# Tuning a nanobody against a PaaI family thioesterase

A cysteine, set between a valine and an isoleucine in a helix, is the most distinctive residue of this site on a PaaI family thioesterase from Betaproteobacteria. Our binder is a nanobody. Every structure and outcome here is a prediction, with no measured affinity behind it.

Target sequence: MINTPEAFEHLLDQSPYARTIGMKIQLTDGQLEFYLPFAPHNIGNDQMPALHGGLIGGFMEMAAIMHMVCIQDDAKTPKTVDFSIDYLRPGFARDLYAACSVTKHGKQVANVQVTAWQESPDKPVAIARAHLLLD

Starting nanobody: QVQLQESGGGLVQPGGSLRLSCAASGSISSFNLLGWYRQDPGKGRELVALIISRSILYYAGSVKGRFTISRDNAKNTVYLEMSSLKPEDTAVYYCNAIRLGTGVPGPDFWGQGTQVTVSS

Backbone model:
Amino acid sequence: MINTPEAFEHLLDQSPYARTIGMKIQLTDGQLEFYLPFAPHNIGNDQMPALHGGLIGGFMEMAAIMHMVCIQDDAKTPKTVDFSIDYLRPGFARDLYAACSVTKHGKQVANVQVTAWQESPDKPVAIARAHLLLD
Amino acid sequence: QVQLQESGGGLVQPGGSLRLSCAASGSISSFNLLGWYRQDPGKGRELVALIISRSILYYAGSVKGRFTISRDNAKNTVYLEMSSLKPEDTAVYYCNAIRLGTGVPGPDFWGQGTQVTVSS
């Protein structure tokens, strides 16, 4: 599988929030994978002192939105109608990964499950569900 | 199983133009990523142009302004219009197609490639 991170950097440039948190996108085995790199290059001062629940939640919500941007038929950016998150394990100062599963893709709404992990998707840090308006 | 077949490569002088076509054996309307890659001998494949979803376009910096990617869902074909060709554009060009959103990873689809040679 060929990784296309340069194409996704262009997409992320259009989202100030994704750039602020340092979010990245890559393809792994034909699947979109989202991640927040652990950033020793945020030298002297961690630009994300709130790498706690709020950052994890914001990252997972943005992952759901970006996933739907990549698969929807329309150019409109999806908007969150509802977002719920279960924090299952502590998020440590390491890379954080997420992947999405689309559980419903209607014409006007989508339901997206997001799994976030650090070691393995089988040991999630958090699981979230997003209800997105596509229209 | 979708099969992709590139065509339209060939030998061209610097400054010339070519149109590459990637014909699919089935519908391309469900593909979320449609792209052109190129490969020099002994190197990895490099992304040249990509369509994300239906309307989000990406071009590598080296080809921006000279190349145009497009899709024709009715003909199940992806195109790469190449103009102002340079010797550095010499490569095998591959078409690639990916479906997203299944929640289960699957293989991407690749064509066999078409040679583009730009030389004086």

Numbering runs sequentially along each chain, rather than by an antibody scheme. All substitutions are in the binder, and each mutant is compared with the parent sequence, meaning the best design so far.

## 1. p.Leu100Asp and p.Asp108Thr

Computed against the parent sequence, p.Leu100Asp with p.Asp108Thr is strongly negative for binding. In the parent's CDR3, Leu100 rests against target Leu32 and Ile71, while Asp108 only grazes target Met1 and Ile2. The mutant cannot be placed reliably. A charge between two hydrophobic residues is a plausible cause, but the substitutions are not tested separately.

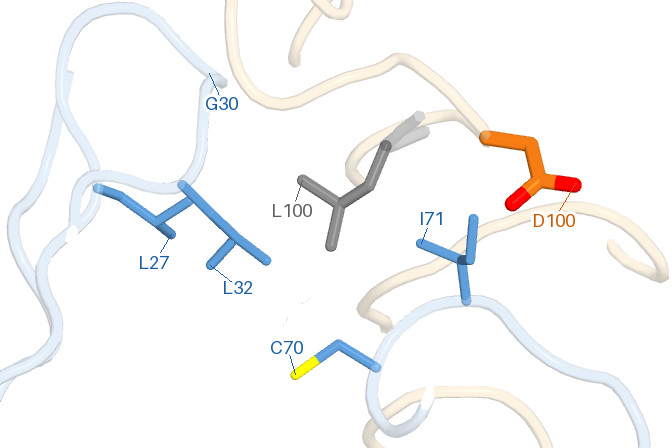
The p.Leu100Asp mutant is laid onto the parent's pose near target Leu32 and Ile71, with the old side chain gray, the new one orange and target residues blue. These views use one predicted model apiece and draw its polar contacts as dashes; the text goes by what most predictions agree on, which may be fewer bonds.

## 2. p.Tyr58Ile

If you make p.Tyr58Ile, predicted binding drops sharply. Tyr58 in CDR2 lies across target helix residues Glu6, Ala7 and His10, and with isoleucine there the binder's position becomes uncertain. A short, branched side chain probably cannot cover the helix as a flat ring does.

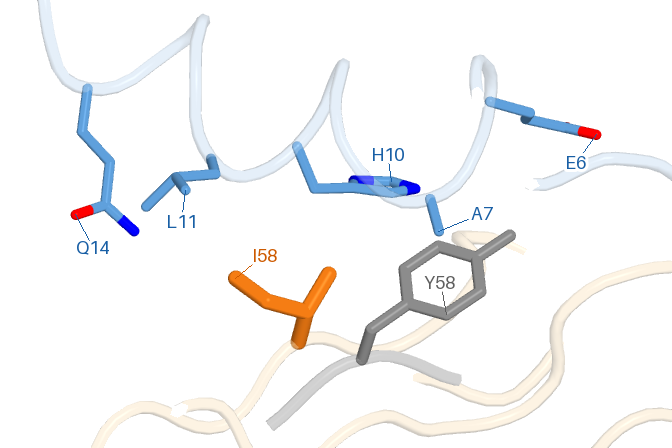
The site of p.Tyr58Ile is shown with target Glu6, Ala7 and His10.

## 3. p.Ile98Gln and p.Val104Leu

When p.Ile98Gln and p.Val104Leu are introduced, predicted binding declines. Both sit at the fringe of the CDR3 interface: Ile98 brushes target Leu27 and Gly30, and Val104 brushes target Gln31. The mutant has no trustworthy pose, so neither the added polarity nor the added bulk can be singled out.

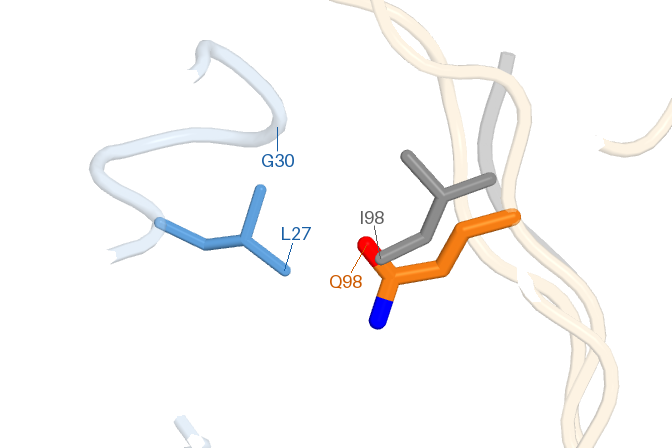
The p.Ile98Gln substitution appears beside target Leu27 and Gly30.

## 4. p.Asn32Arg

Consider p.Asn32Arg, which is predicted to hurt binding. Asn32 in CDR1 leans on target Ile71 and hydrogen bonds to its backbone. With arginine, no dependable arrangement emerges. Its long, charged side chain may be unable to reproduce that close fit.

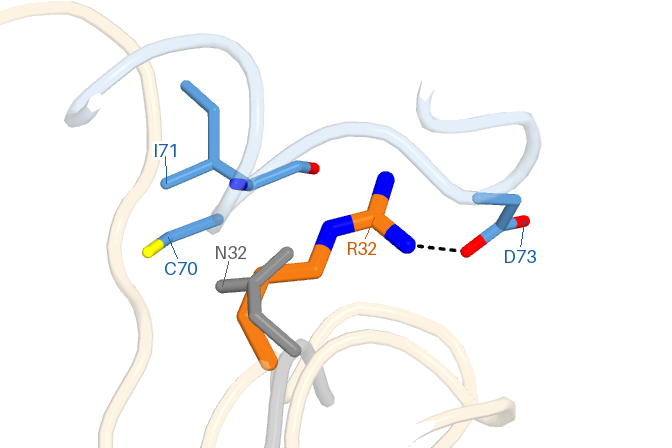
Target Cys70, Ile71 and Asp73 are drawn around p.Asn32Arg.

## 5. p.Gly103Arg

In this model, p.Gly103Arg appears to leave the binder no better or worse at binding. Gly103 in CDR3 skims target Gln31, Cys100 and Ser101, whereas arginine skims only Ser101. The large side chain seems to be accommodated without finding a useful partner.

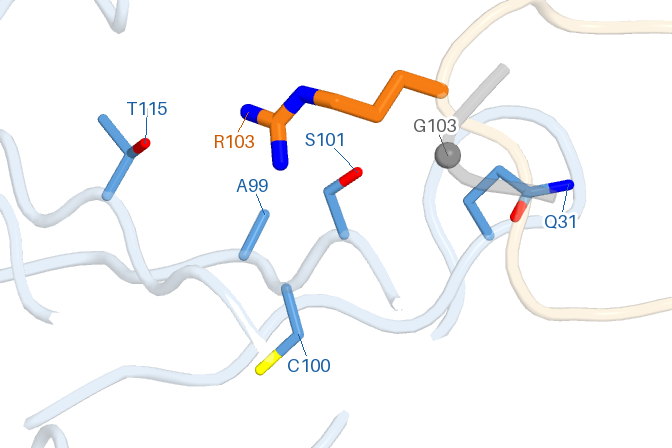
The p.Gly103Arg substitution is shown with target Gln31, Cys100 and Ser101.

## 6. p.Arg54Gln and p.Asp108Glu

Against the target, p.Arg54Gln with p.Asp108Glu makes for a better predicted binder. In CDR2, Gln54 keeps arginine's contact with target Asp73 but gives up the salt bridge. In CDR3, Glu108 grazes target Met1, where aspartate also grazed Ile2. Elsewhere, binder Gly101 gains a backbone-to-backbone hydrogen bond with target Gly30, and binder Pro105 loses its contact with target Gln31.

The new bond may contribute, and the salt bridge looks dispensable, but neither substitution can take the credit alone. Both are carried into the new parent sequence.

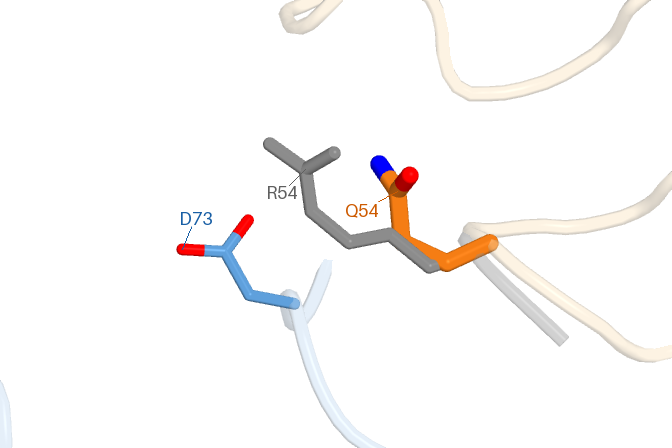
The p.Arg54Gln substitution is drawn next to target Asp73.

## 7. p.Leu100Ile

Computed against the parent sequence, p.Leu100Ile is positive for binding. Isoleucine nestles against target Leu32 and Ile71 just as leucine does, and binder Ile98 now settles against target Leu27. Branching closer to the backbone may fit this hydrophobic patch better or steady the loop. This mutant becomes the parent sequence.

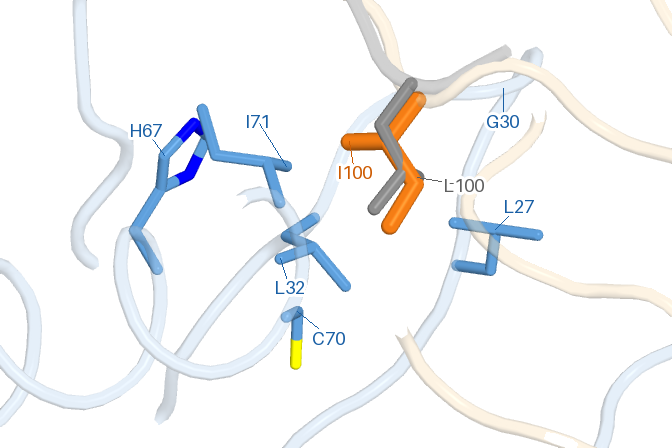
Target Leu27, Leu32 and Ile71 are shown around p.Leu100Ile.

## 8. p.Ser53Asn

If you make p.Ser53Asn, predicted binding goes down steeply. Ser53 in CDR2 hydrogen bonds to the backbone of target Gln72. Asparagine keeps that bond, adds one to the backbone of target Val69 and touches target Asp73. These contacts do not explain the loss, although the larger side chain might strain a snug spot.

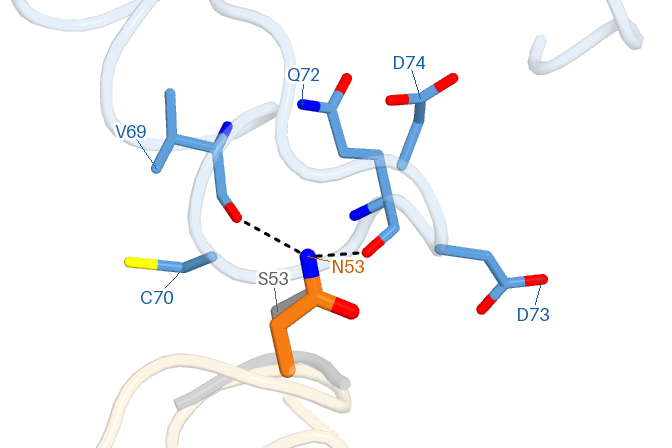
The p.Ser53Asn substitution is shown with target Val69, Gln72 and Asp73.

## 9. p.Gly106Leu

When p.Gly106Leu is introduced, predicted binding declines severely. Gly106 in CDR3 forms a backbone-to-backbone hydrogen bond with target Asp29, a residue that leucine only brushes. Binder Thr102 also loses its contact with target Val102. Glycine can adopt backbone angles that other residues resist, so the loop may depend on it for its shape.

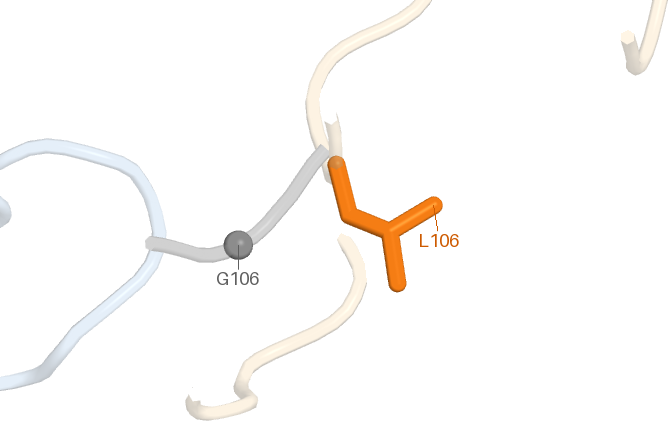
For p.Gly106Leu, the parent is laid onto the mutant's pose, with no target residue near enough to draw.

## 10. p.Gly106Ala

Consider p.Gly106Ala, which is predicted to hurt binding badly. Alanine preserves glycine's backbone bond to target Asp29 and adds contact with target Gly30. However, binder Ile98 loses its packing with target Leu27, and binder Thr102 with target Val102.

Losing the Asp29 bond therefore cannot explain both mutants at this position. More likely, even a methyl group here disturbs how the rest of CDR3 sits.

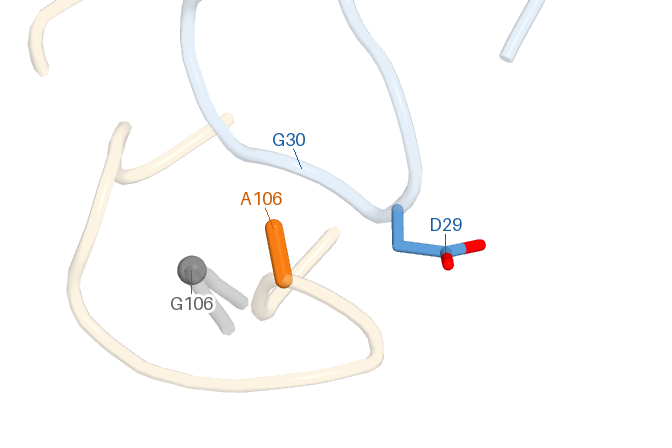
The p.Gly106Ala substitution appears beside target Asp29 and Gly30.

## 11. p.Val104Gly

In this model, p.Val104Gly appears to leave the binder better at binding. Valine only grazes target Gln31, and glycine grazes both Gly30 and Gln31. The larger changes are nearby, where the backbone of binder Gly101 gains a hydrogen bond to target His67, and binder Thr102 pairs backbone to backbone with target Val102.

Removing a little-used side chain may free CDR3 to lie closer to the target. The substitution is kept in the parent sequence.

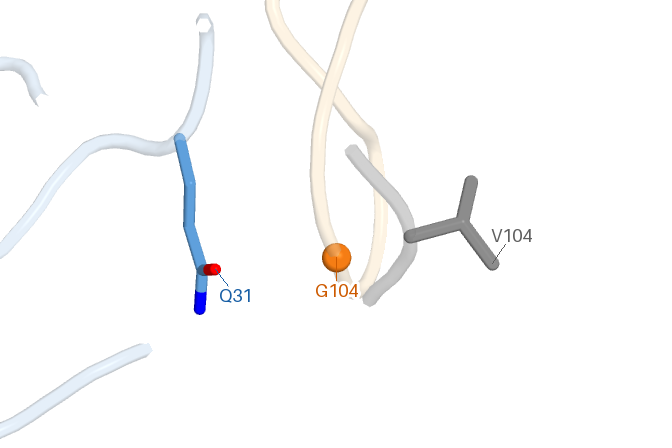
The p.Val104Gly substitution is drawn with target Gln31.

## 12. p.Tyr58Phe and p.Thr102Asn

Against the target, p.Tyr58Phe with p.Thr102Asn makes for an essentially unchanged binder in the prediction. Phe58 covers target Glu6, Ala7 and His10 as tyrosine does. In CDR3, Asn102 stays against target Val102 and still hydrogen bonds to its backbone, though the backbone-to-backbone pairing is gone. Binder Gly101 loses its bond to target His67, at no evident net cost. The parent sequence stands.

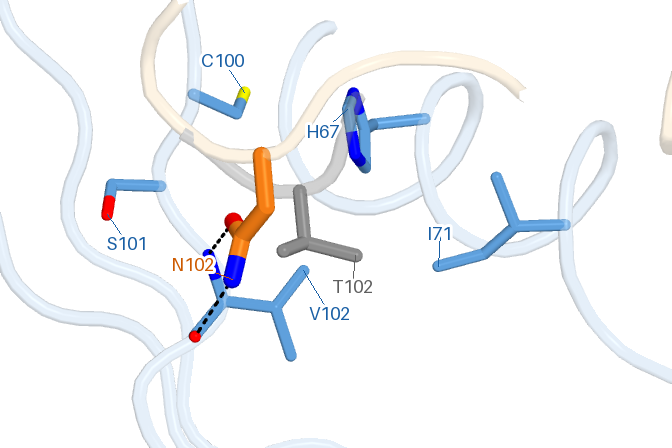
The p.Thr102Asn substitution is shown with target His67, Ser101 and Val102.

## 13. p.Tyr58Phe

Computed against the parent sequence, p.Tyr58Phe alone is flat for binding. The ring still lies over target Glu6, Ala7 and His10. Together with the large predicted loss for isoleucine, this suggests that the aromatic ring matters and the hydroxyl adds little. Tyrosine stays.

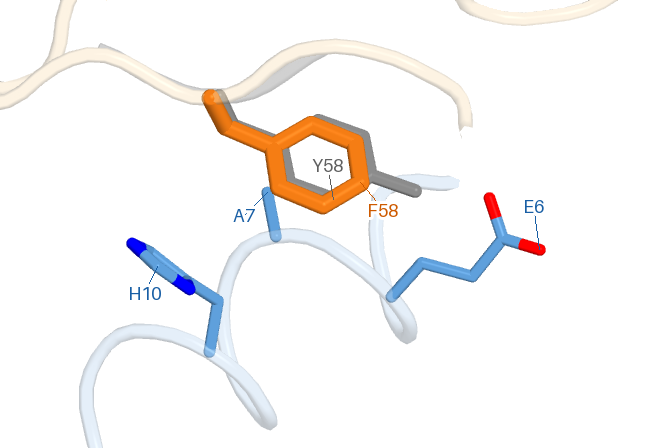
Target Glu6, Ala7 and His10 are drawn beside p.Tyr58Phe.

## 14. p.Ile98Val and p.Thr102Asn

If you make p.Ile98Val and p.Thr102Asn, predicted binding stays put. In this parent, Ile98 only skims target Ile2, Leu27 and Gly30, whereas valine rests against Leu27. Asn102 again replaces threonine's backbone pairing with another bond to the backbone of target Val102, and it touches both Ser101 and Val102.

Binder Glu108 gains contact with target Met1, while binder Gly101 again loses its bond to target His67. Small gains and losses may cancel, and neither substitution is kept.

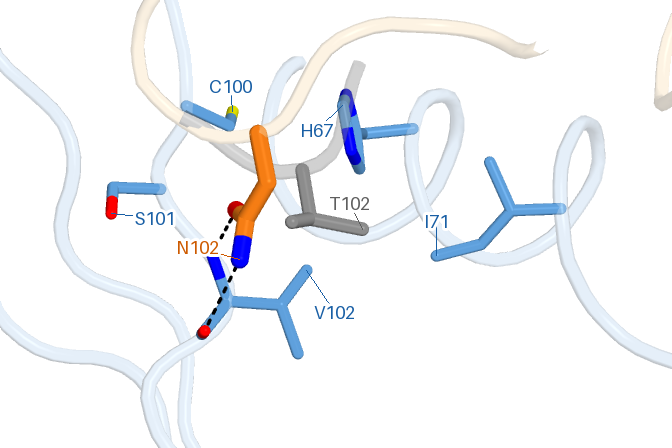
The p.Thr102Asn substitution appears with target His67, Cys100, Ser101 and Val102.

## 15. p.Ile52Gln

When p.Ile52Gln is introduced, predicted binding falls sharply. Ile52 in CDR2 presses against target Cys70, and the glutamine mutant cannot be positioned with confidence. Cysteine is fairly hydrophobic, so a polar amide is probably a poor partner for it.

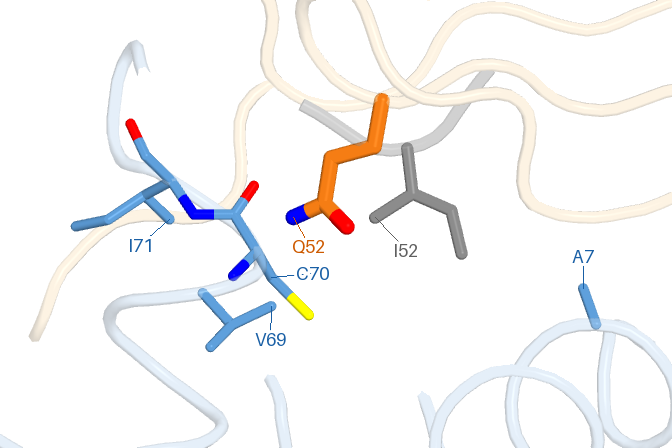
The p.Ile52Gln mutant is laid onto the parent's pose near target Val69, Cys70 and Ile71.

## 16. p.Gly103Met

Consider p.Gly103Met, which is predicted to hurt binding. Glycine brushes target Cys100 and Ser101, while methionine reaches target Thr103. Binder Gly106 gains a backbone bond with target Gly30, and binder Gly101 loses its bond to target His67.

The contacts offer no clear explanation. Other mutants lose the His67 bond without a net penalty, and arginine is tolerated here in an earlier parent, so bulk alone is not an obvious cause either.

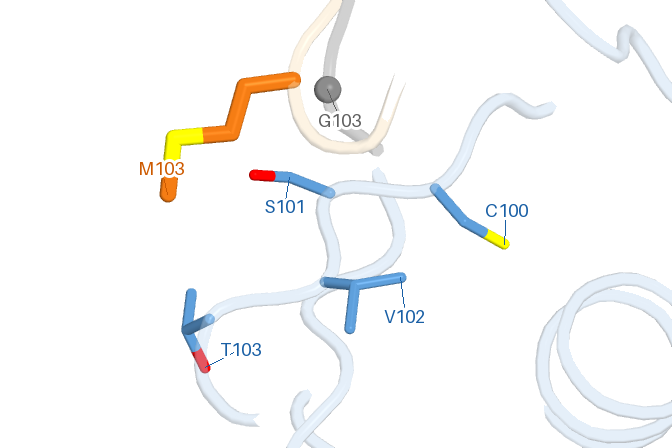
The p.Gly103Met substitution is shown with target Cys100, Ser101 and Thr103.

## The resulting design

The best design is mutant 11, which carries p.Arg54Gln, p.Leu100Ile, p.Val104Gly and p.Asp108Glu. It is predicted to bind far better than the starting nanobody, and its interface is modelled with confidence.

Final nanobody: QVQLQESGGGLVQPGGSLRLSCAASGSISSFNLLGWYRQDPGKGRELVALIISQSILYYAGSVKGRFTISRDNAKNTVYLEMSSLKPEDTAVYYCNAIRIGTGGPGPEFWGQGTQVTVSS

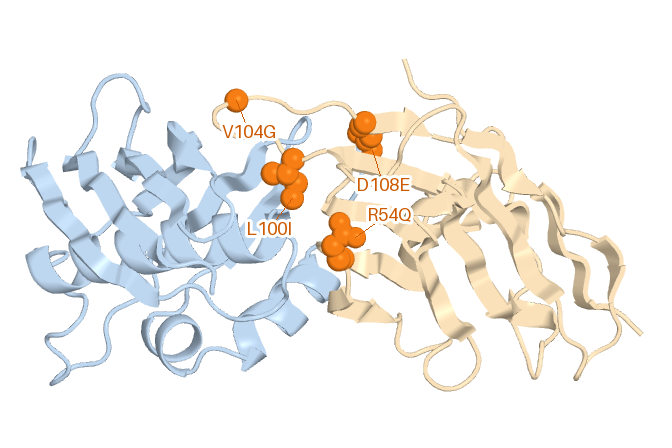
The whole final complex shows the target in pale blue, the binder in pale orange and the side chains that differ from the start as orange spheres.

## What this target wants

The predictions favor hydrophobic side chains against the target's hydrophobic residues. Binder Ile52 meets target Cys70, and binder position 100 meets target Leu32 and Ile71, where isoleucine outperforms leucine. Binder position 58 needs an aromatic ring, tyrosine or phenylalanine, over target Glu6, Ala7 and His10. Framework Tyr37 and Trp110 also contact target Ile2, though neither is varied.

Near target Ile71 and Gln72, the predictions favor the compact polar binder residues Asn32 and Ser53. A salt bridge to target Asp73 appears optional. In CDR3, they favor glycine at 104 and 106, with the loop's backbone hydrogen bonding to target Asp29, Gly30 and Val102.

They argue against a side chain at binder position 106, larger residues at 32 or 53, glutamine at 52, isoleucine at 58, methionine at 103 and, less certainly, a charge at 100. Extra contacts at the substituted residue are no guarantee of better predicted binding, so check what happens to the rest of the interface too.